# Mutating a minibinder against a Streptomyces RICIN domain-containing protein

The target is a RICIN domain-containing protein from an unclassified Streptomyces.

Target sequence: MGTKRCLAVPNDSTANGTQLFQWTCSNGTEQLWRLENVAGGNGDRYIVRNSNSQKCLAMPGASVEDGVQAIQWACSGDDEQVWIHDSIGRVRNLHSGKCLVVPSGSTTIGTRVIQWPCTTGDEQKWTW

Starting binder sequence: MNYDEFTEDSEAELRSEGYTPEQIEFFRRRRAAFRARMRAALAANGGTVEVPIVLEPFNFLPQ

In silico complex, binder last:
């Protein structure tokens, strides 16, 4: 229970390209995300905007590679900033088709959040 | 819209991964509840919902 981890922007950064981590869940706006449903798919596509920086969850350079860390970036509406939250809680990038993952299921604060091939592993299951 | 780029989980796929029908129904209810929350937010506050995004492994769900 006391090990809940949240997707967070470190140090209250508002900069483009700031890499994202898991962090102890708090009420801080750097860990709060405004979800906007966008057209397409089965109504499960979202733009994911950080409440502190107003920047969007994104994959850098529209990367499709495994292990690339997610960032925040000025919101564009482009496919690498559109995410699908599926029925078992995976968060899939529309552009790459890959899922947000905490490597090896780490519970360590400050572990990188990356994209990775989608599996049914618990390290890719996010509640929002 | 290109449904073939990113497929929704199917019941058959989830069963092949070892999920029971009860678990699959629980997932569907959670997603439907969130979609209802999004519809209410659209009506009330411009279509956004503010949430934490919590790494919460399914094996901790009680039912």
């Amino acid at each position: 229970m006391g090990t809940k981890r949240c997707l967070a922007v470190p140090n209250d950064s508002t900069a483009n390209g700031t890499q994202l981590f898991q962090w102890t869940c708090s009420n801080g706006t750097e860990q709060l995300w405004r979800l906007e449903n966008v057209a397409g798919g089965n109504g499960d596509r979202y733009i994911v905007r950080n409440s502190n920086s107003q920047k969007c969850l994104a994959m850098p350079g529209a990367s499709v590679e495994d292990g690339v860390q997610a960032i925040q970036w000025a919101c564009s509406g482009d496919d690498e900033q559109v995410w699908i939250h599926d029925s078992i809680g995976r968060v899939r990038n529309l552009h790459s088709g890959k899922c947000l993952v905490v490597p090896s299921g780490s519970t360590t604060i400050g572990t990188r959040v990356i994209q990775w091939p989608c599996t049914t592993g618990d390290e890719q299951k996010w509640t929002w | 819209m290109n449904y073939d780029e990113f497929t929704e989980d199917s019941e058959a796929e989830l069963r092949s991964e070892g999920y029971t029908p009860e678990q699959i129904e629980f997932f569907r209810r959670r997603r439907a509840a969130f979609r209802a929350r999004m519809r209410a937010a659209l009506a009330a506050n411009g279509g956004t919902v503010e949430v934490p995004i919590v790494l919460e492994p399914f094996n901790f769900l009680p039912q």

Every structure and outcome described here comes from computational prediction, and none has been measured.

## The binder's strands and second helix

Trial 1 makes the binder mutations L55I and P57A, and predicted binding is essentially unchanged. In the second strand, isoleucine keeps leucine's backbone hydrogen bond with target R5 and its contacts with target V102, E123 and W126. In the following loop, A57 leaves target D122 for target T107 and a backbone bond with target T3, apparently an even exchange. The starting binder remains the parent sequence.

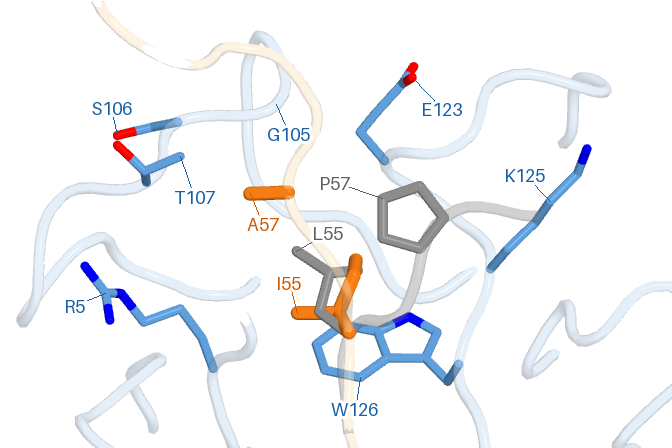
L55I and P57A near target R5, T107 and W126, with old side chains in gray, new ones in orange and target residues in blue. Here and below, any dashes link polar atoms that lie close in one sampled model; the text goes by what most predictions agree on, which may be fewer bonds.

Trial 2 combines F34H with T48V and is predicted to stabilize the complex. On the second helix, F34 lies against target L35, Y46 and W128; histidine keeps only W128 but adds a hydrogen bond to it. In the first strand, V48 rests against target R34, which threonine only grazes. Either the polar ring or valine's preference for strands could help, and both mutations enter the parent sequence.

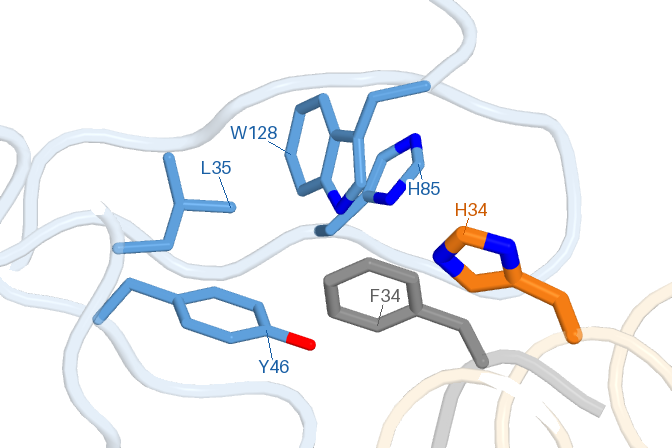
F34H beside target L35, Y46, H85 and W128.

Trial 3 introduces V49D and P52M, and the predicted effect is strongly negative. In the parent sequence, V49 pairs its backbone with target L35, and P52 sits against target L32. The mutant cannot be placed reliably on the target, so its contacts are unknown. Aspartate is a poor strand former and methionine lacks proline's rigidity, so either might disorder this segment. Both are dropped.

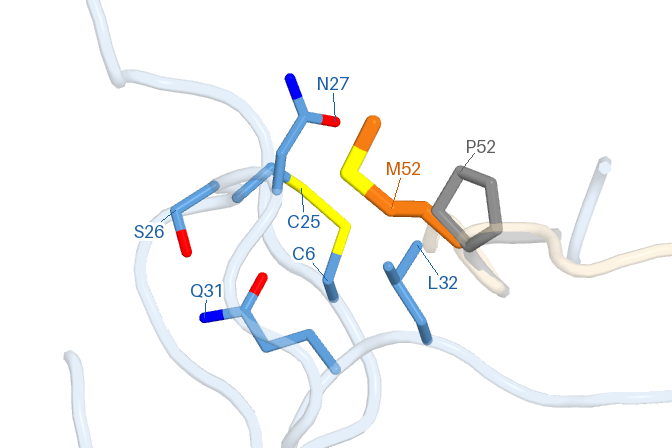
P52M near target C6, Q31 and L32.

## The binder's loops and first helix

Trial 4 pairs Y19F with E56K, with a neutral predicted effect. Loop residue 19 loses its hydroxyl, stays against target T120 and also meets target I88. Reversing the charge at loop position 56 removes a salt bridge to target K4, but lysine lies along target K125 and preserves the backbone bond to it. The salt bridge seems dispensable in this combination. The parent sequence stays as it is.

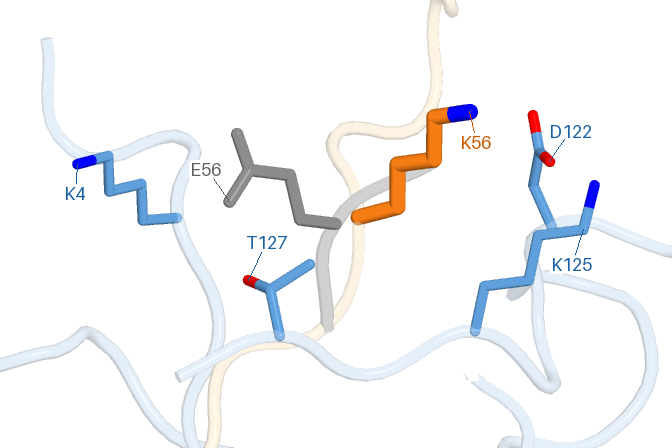
E56K among target K4, D122, K125 and T127.

In trial 5, Y19W and F60W leave predicted binding about the same. The larger ring at binder position 19 trades target T120 for K125. In the binder's tail, F60 only brushes target K125, and W60 finds no lasting partner. The extra aromatic surface appears to add little, and neither mutation is kept.

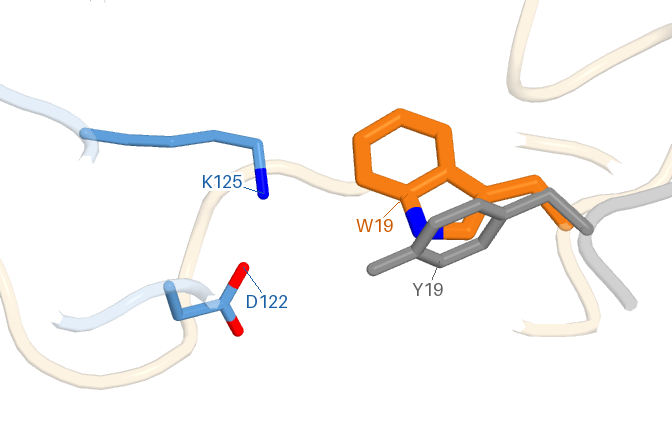
Y19W near target D122 and K125, with the old binder laid onto the new pose.

Trial 6 tests F6V with E13L, and the predicted stability of the complex hardly moves. Loop residue F6 touches target I84 and R92, while E13 on the first helix forms a salt bridge with that arginine. Neither replacement holds a steady contact, which suggests that these interactions contribute little. The parent sequence is unchanged.

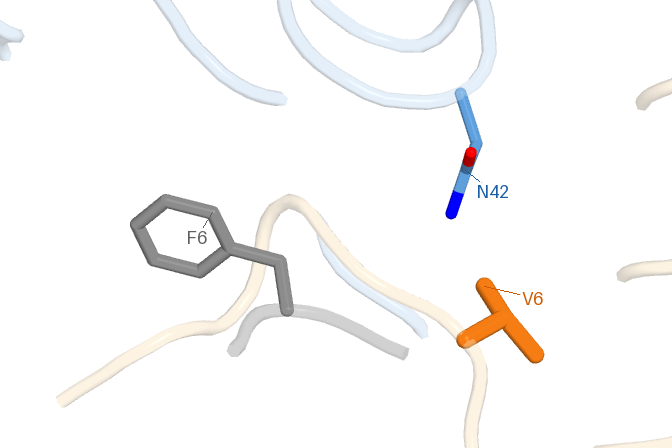
F6V and target N42, with the old binder superimposed on the new pose.

## The helical face and the strands

Trial 7 brings together F27V and L55D, and the predicted effect is neutral. On the second helix, V27 retains phenylalanine's contact with target I88 and adds target S87. D55 preserves the backbone bond to target R5 but loses target V102 and E123. A neutral pair can mean two harmless mutations or two that cancel. The pair is not adopted.

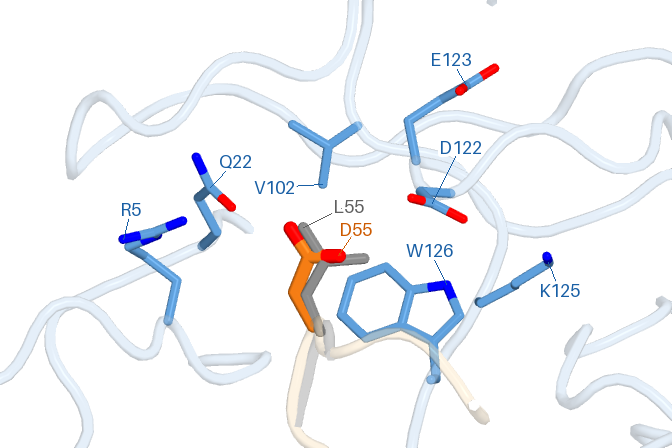
L55D among target R5, V102, E123 and W126.

Trial 8 makes F27V alone, and predicted binding is stronger. Valine again touches both target S87 and I88, so a compact side chain may fit this target loop better than a ring. The comparison implies that L55D cancels the gain in trial 7, plausibly because a carboxylate is poorly suited to hydrophobic V102 and acidic E123 on the target. F27V joins the parent sequence.

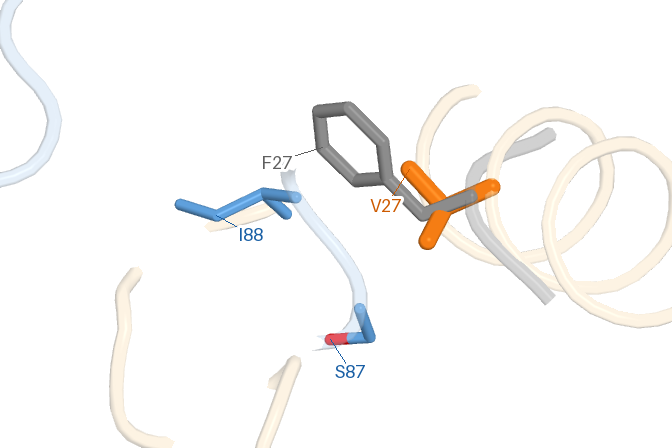
F27V beside target S87 and I88.

In trial 9, E17N and R31W are predicted to stabilize the complex. On the first helix, position 17 exchanges a salt bridge with target R90 for a hydrogen bond to target T120. On the second, position 31 gives up a salt bridge with target D44 and extends its contact from target S87 across H85 and D86. Broad ring packing may be worth more than exposed charge pairs, though neither mutation is tested alone. Both are carried forward.

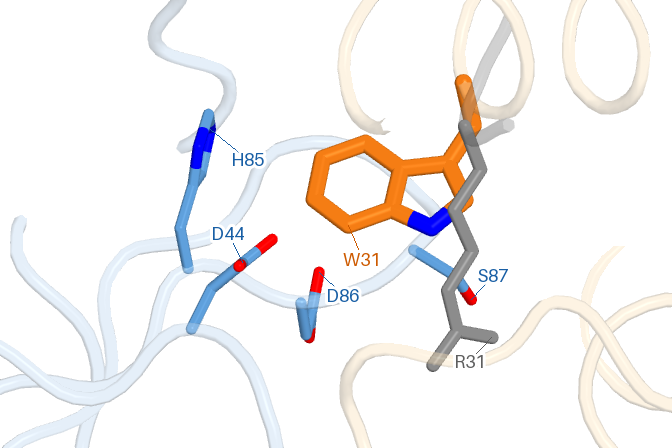
R31W near target D44, H85, D86 and S87.

Trial 10 enlarges two first-strand residues through V48F and V51I, and predicted binding is weaker. Position 48 still touches target R34 and E36, while position 51 keeps its backbone bond to target W33 and its contacts with target L35 and W128. These unchanged partners do not explain the result, although binder E50 losing target L32 might reflect crowding. Both valines stay.

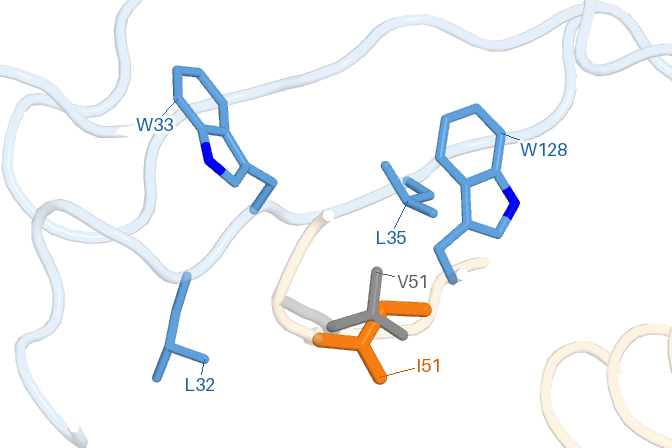
V51I among target L32, W33, L35 and W128.

## The second strand and the C-terminal tail

Trial 11 introduces L55F and F58W, with a positive predicted effect. F55 keeps leucine's partners and adds packing against target R5 and G105. In the tail, W58 leaves phenylalanine's site at target G89 and T127 for target G2, T3, K4 and T107. The larger side chains may together cover the region around the target's N-terminus more fully. Both become part of the parent sequence.

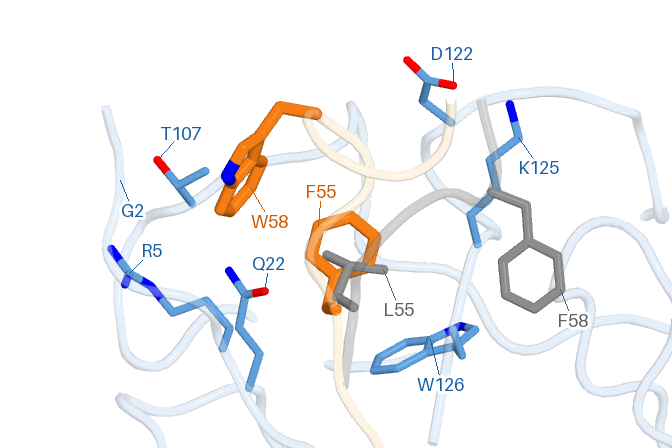
L55F and F58W near target G2, R5, T107 and W126.

Trial 12, W58Y with P62E, is predicted to destabilize the complex. Tyrosine loses the whole patch that tryptophan covers and only skims target D122. Binder position 62 has no persistent contact before or after. Losing the indole ring is thus the likelier cause, though the added charge cannot be excluded. Neither mutation is retained.

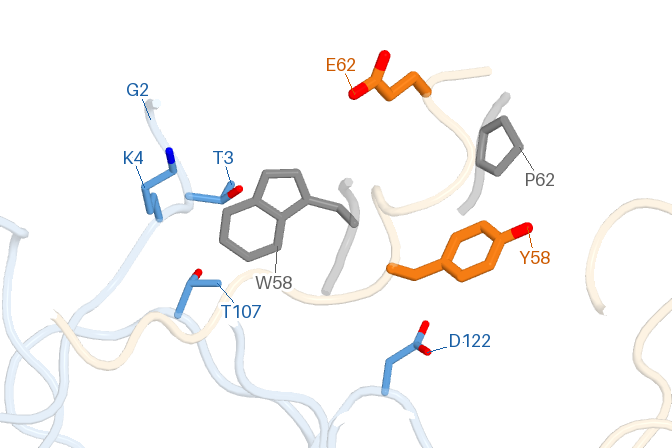
W58Y and P62E with target G2, T3, K4, T107 and D122.

## The first strand, second helix and N-terminal loop

With V48L and V49A in trial 13, predicted binding is much weaker. L48 still meets target R34 and E36, and A49 keeps the backbone bond with target L35, so the local contacts do not account for the loss. One possibility is that removing adjacent beta-branched residues makes the strand less willing to stay extended. The parent sequence keeps its valines.

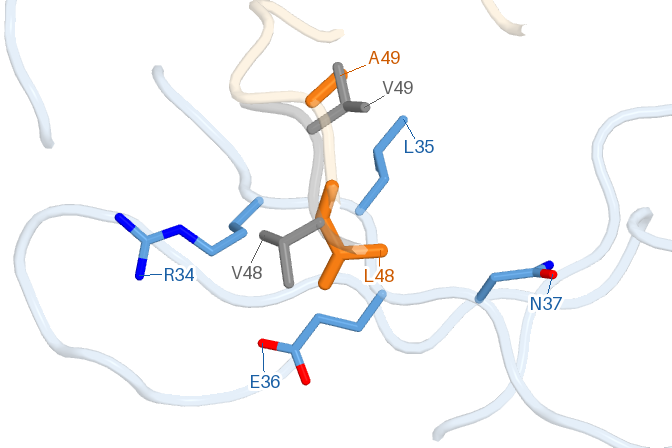
V48L and V49A alongside target R34, L35, E36 and N37.

Trial 14 applies Y3D and H34M, and the predicted effect is strongly negative. In the N-terminal loop, position 3 moves from target R92 to N42. Methionine abandons histidine's contact with target W128 for target H85 and T127, and binder W58 slips away from target K4 and T107. Losing the hold on target W128 may matter, but so may the new charge at position 3. Both mutations are discarded.

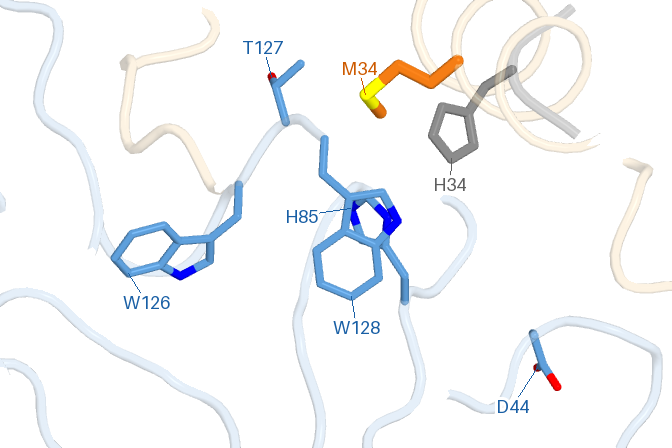
H34M near target H85, T127 and W128.

Trial 15 combines D4G with R35L, and predicted binding becomes stronger. Binder D4 hydrogen-bonds to the backbone of target N42 and D44, but also puts its negative charge close to that of D44. Glycine removes both the bonds and the repulsion. On the second helix, leucine gives up arginine's salt bridge to target D44 and only grazes that loop. Relief of repulsion may outweigh the lost bonds. Both mutations pass into the parent sequence.

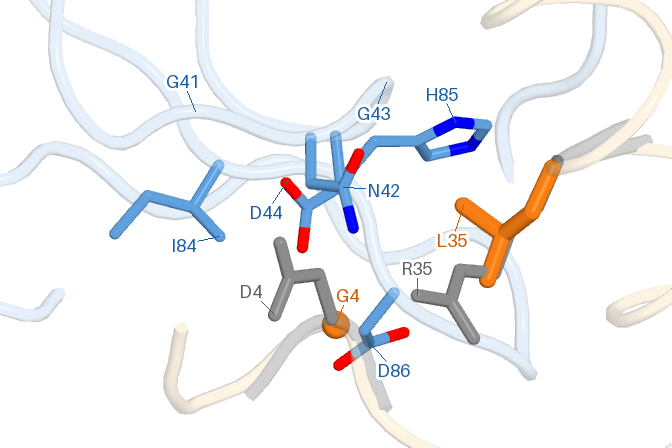
D4G and R35L near target N42, G43 and D44.

In trial 16, H34Q and V51D are predicted to destabilize the complex severely. Q34 still touches target W128, bonds to its backbone and also reaches target H85. D51 retains the backbone bond to target W33 but loses target L35, leaving a charge beside the ring of target W128. That mismatch with a hydrophobic site seems the more probable cause. The pair is set aside.

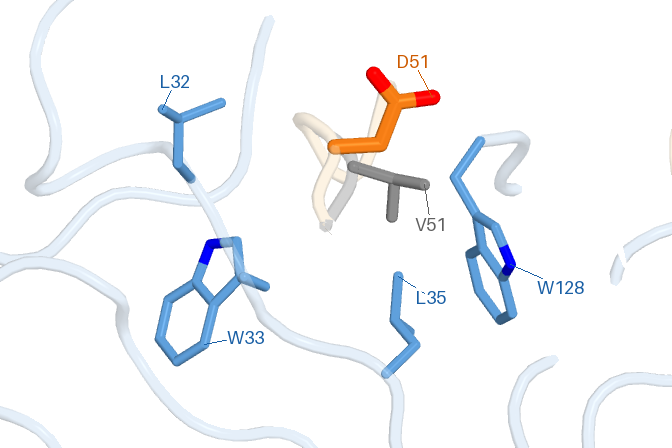
V51D beside target L32, W33, L35 and W128.

Trial 17 makes M38Y and V48I, and predicted binding is far weaker. On the second helix, position 38 leaves target W128 to hydrogen-bond with target N37 and Y46. I48 loses target E36 and scarcely reaches target R34, while binder N17, V27 and W31 also lose contacts. The new hydrogen bonds apparently fail to repay the lost packing, and neither mutation is kept.

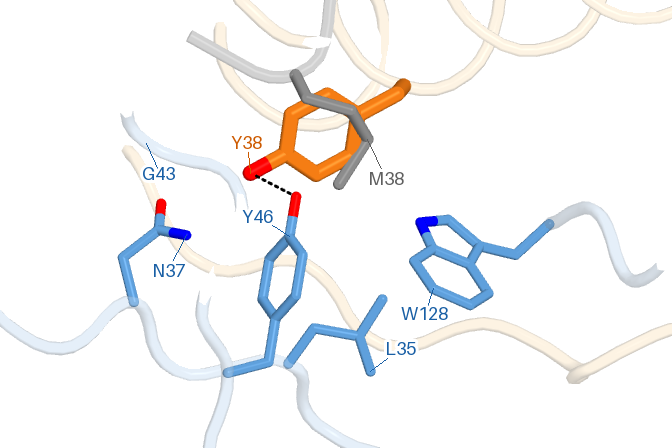
M38Y among target L35, N37, Y46 and W128.

## The interface as a whole

The best design is the parent sequence from trial 15, which carries D4G, E17N, F27V, R31W, F34H, R35L, T48V, L55F and F58W. Its interface is modelled with confidence, and its predicted binding is much stronger than that of the starting binder.

Final binder sequence: MNYGEFTEDSEAELRSNGYTPEQIEFVRRRWAAHLARMRAALAANGGVVEVPIVFEPWNFLPQ

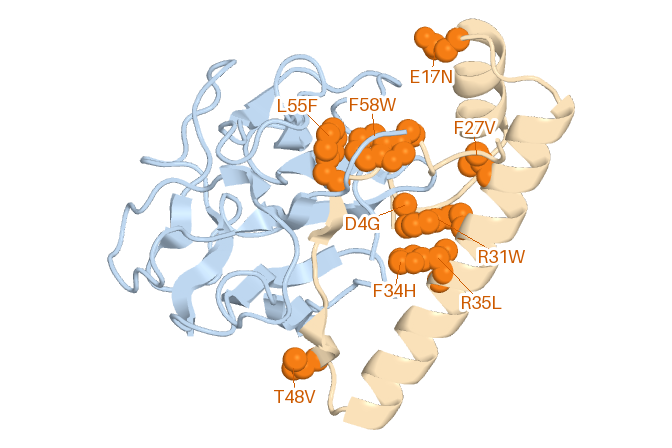
The final complex, with the target in pale blue, the binder in pale orange and side chains that differ from the start as orange spheres.

The predictions favor an extended binder segment whose residues 49, 51, 53, 54 and 55 pair with the backbone of target L35, W33, L7, T127 and R5, respectively. They favor valine at binder positions 48, 49 and 51, followed by phenylalanine at 55 against target V102 and W126, and tryptophan at 58 over the target's N-terminus. Binder I53, never varied, supplies hydrophobic contact with target L7 and the nearby tryptophans.

On the binder's helices, the preferred set is a small valine at 27 and a broad tryptophan at 31 near target S87, asparagine at 17 bonding to target T120, and histidine at 34 with methionine at 38 against target W128. Only F27V is tested alone, so the other preferences are inferred from pairs.

The predictions argue against aspartate in the binder's strands or next to target D44, against side chains larger than valine at position 48, and against mutations that pull the second helix off target W128 or the tail off the target's N-terminus.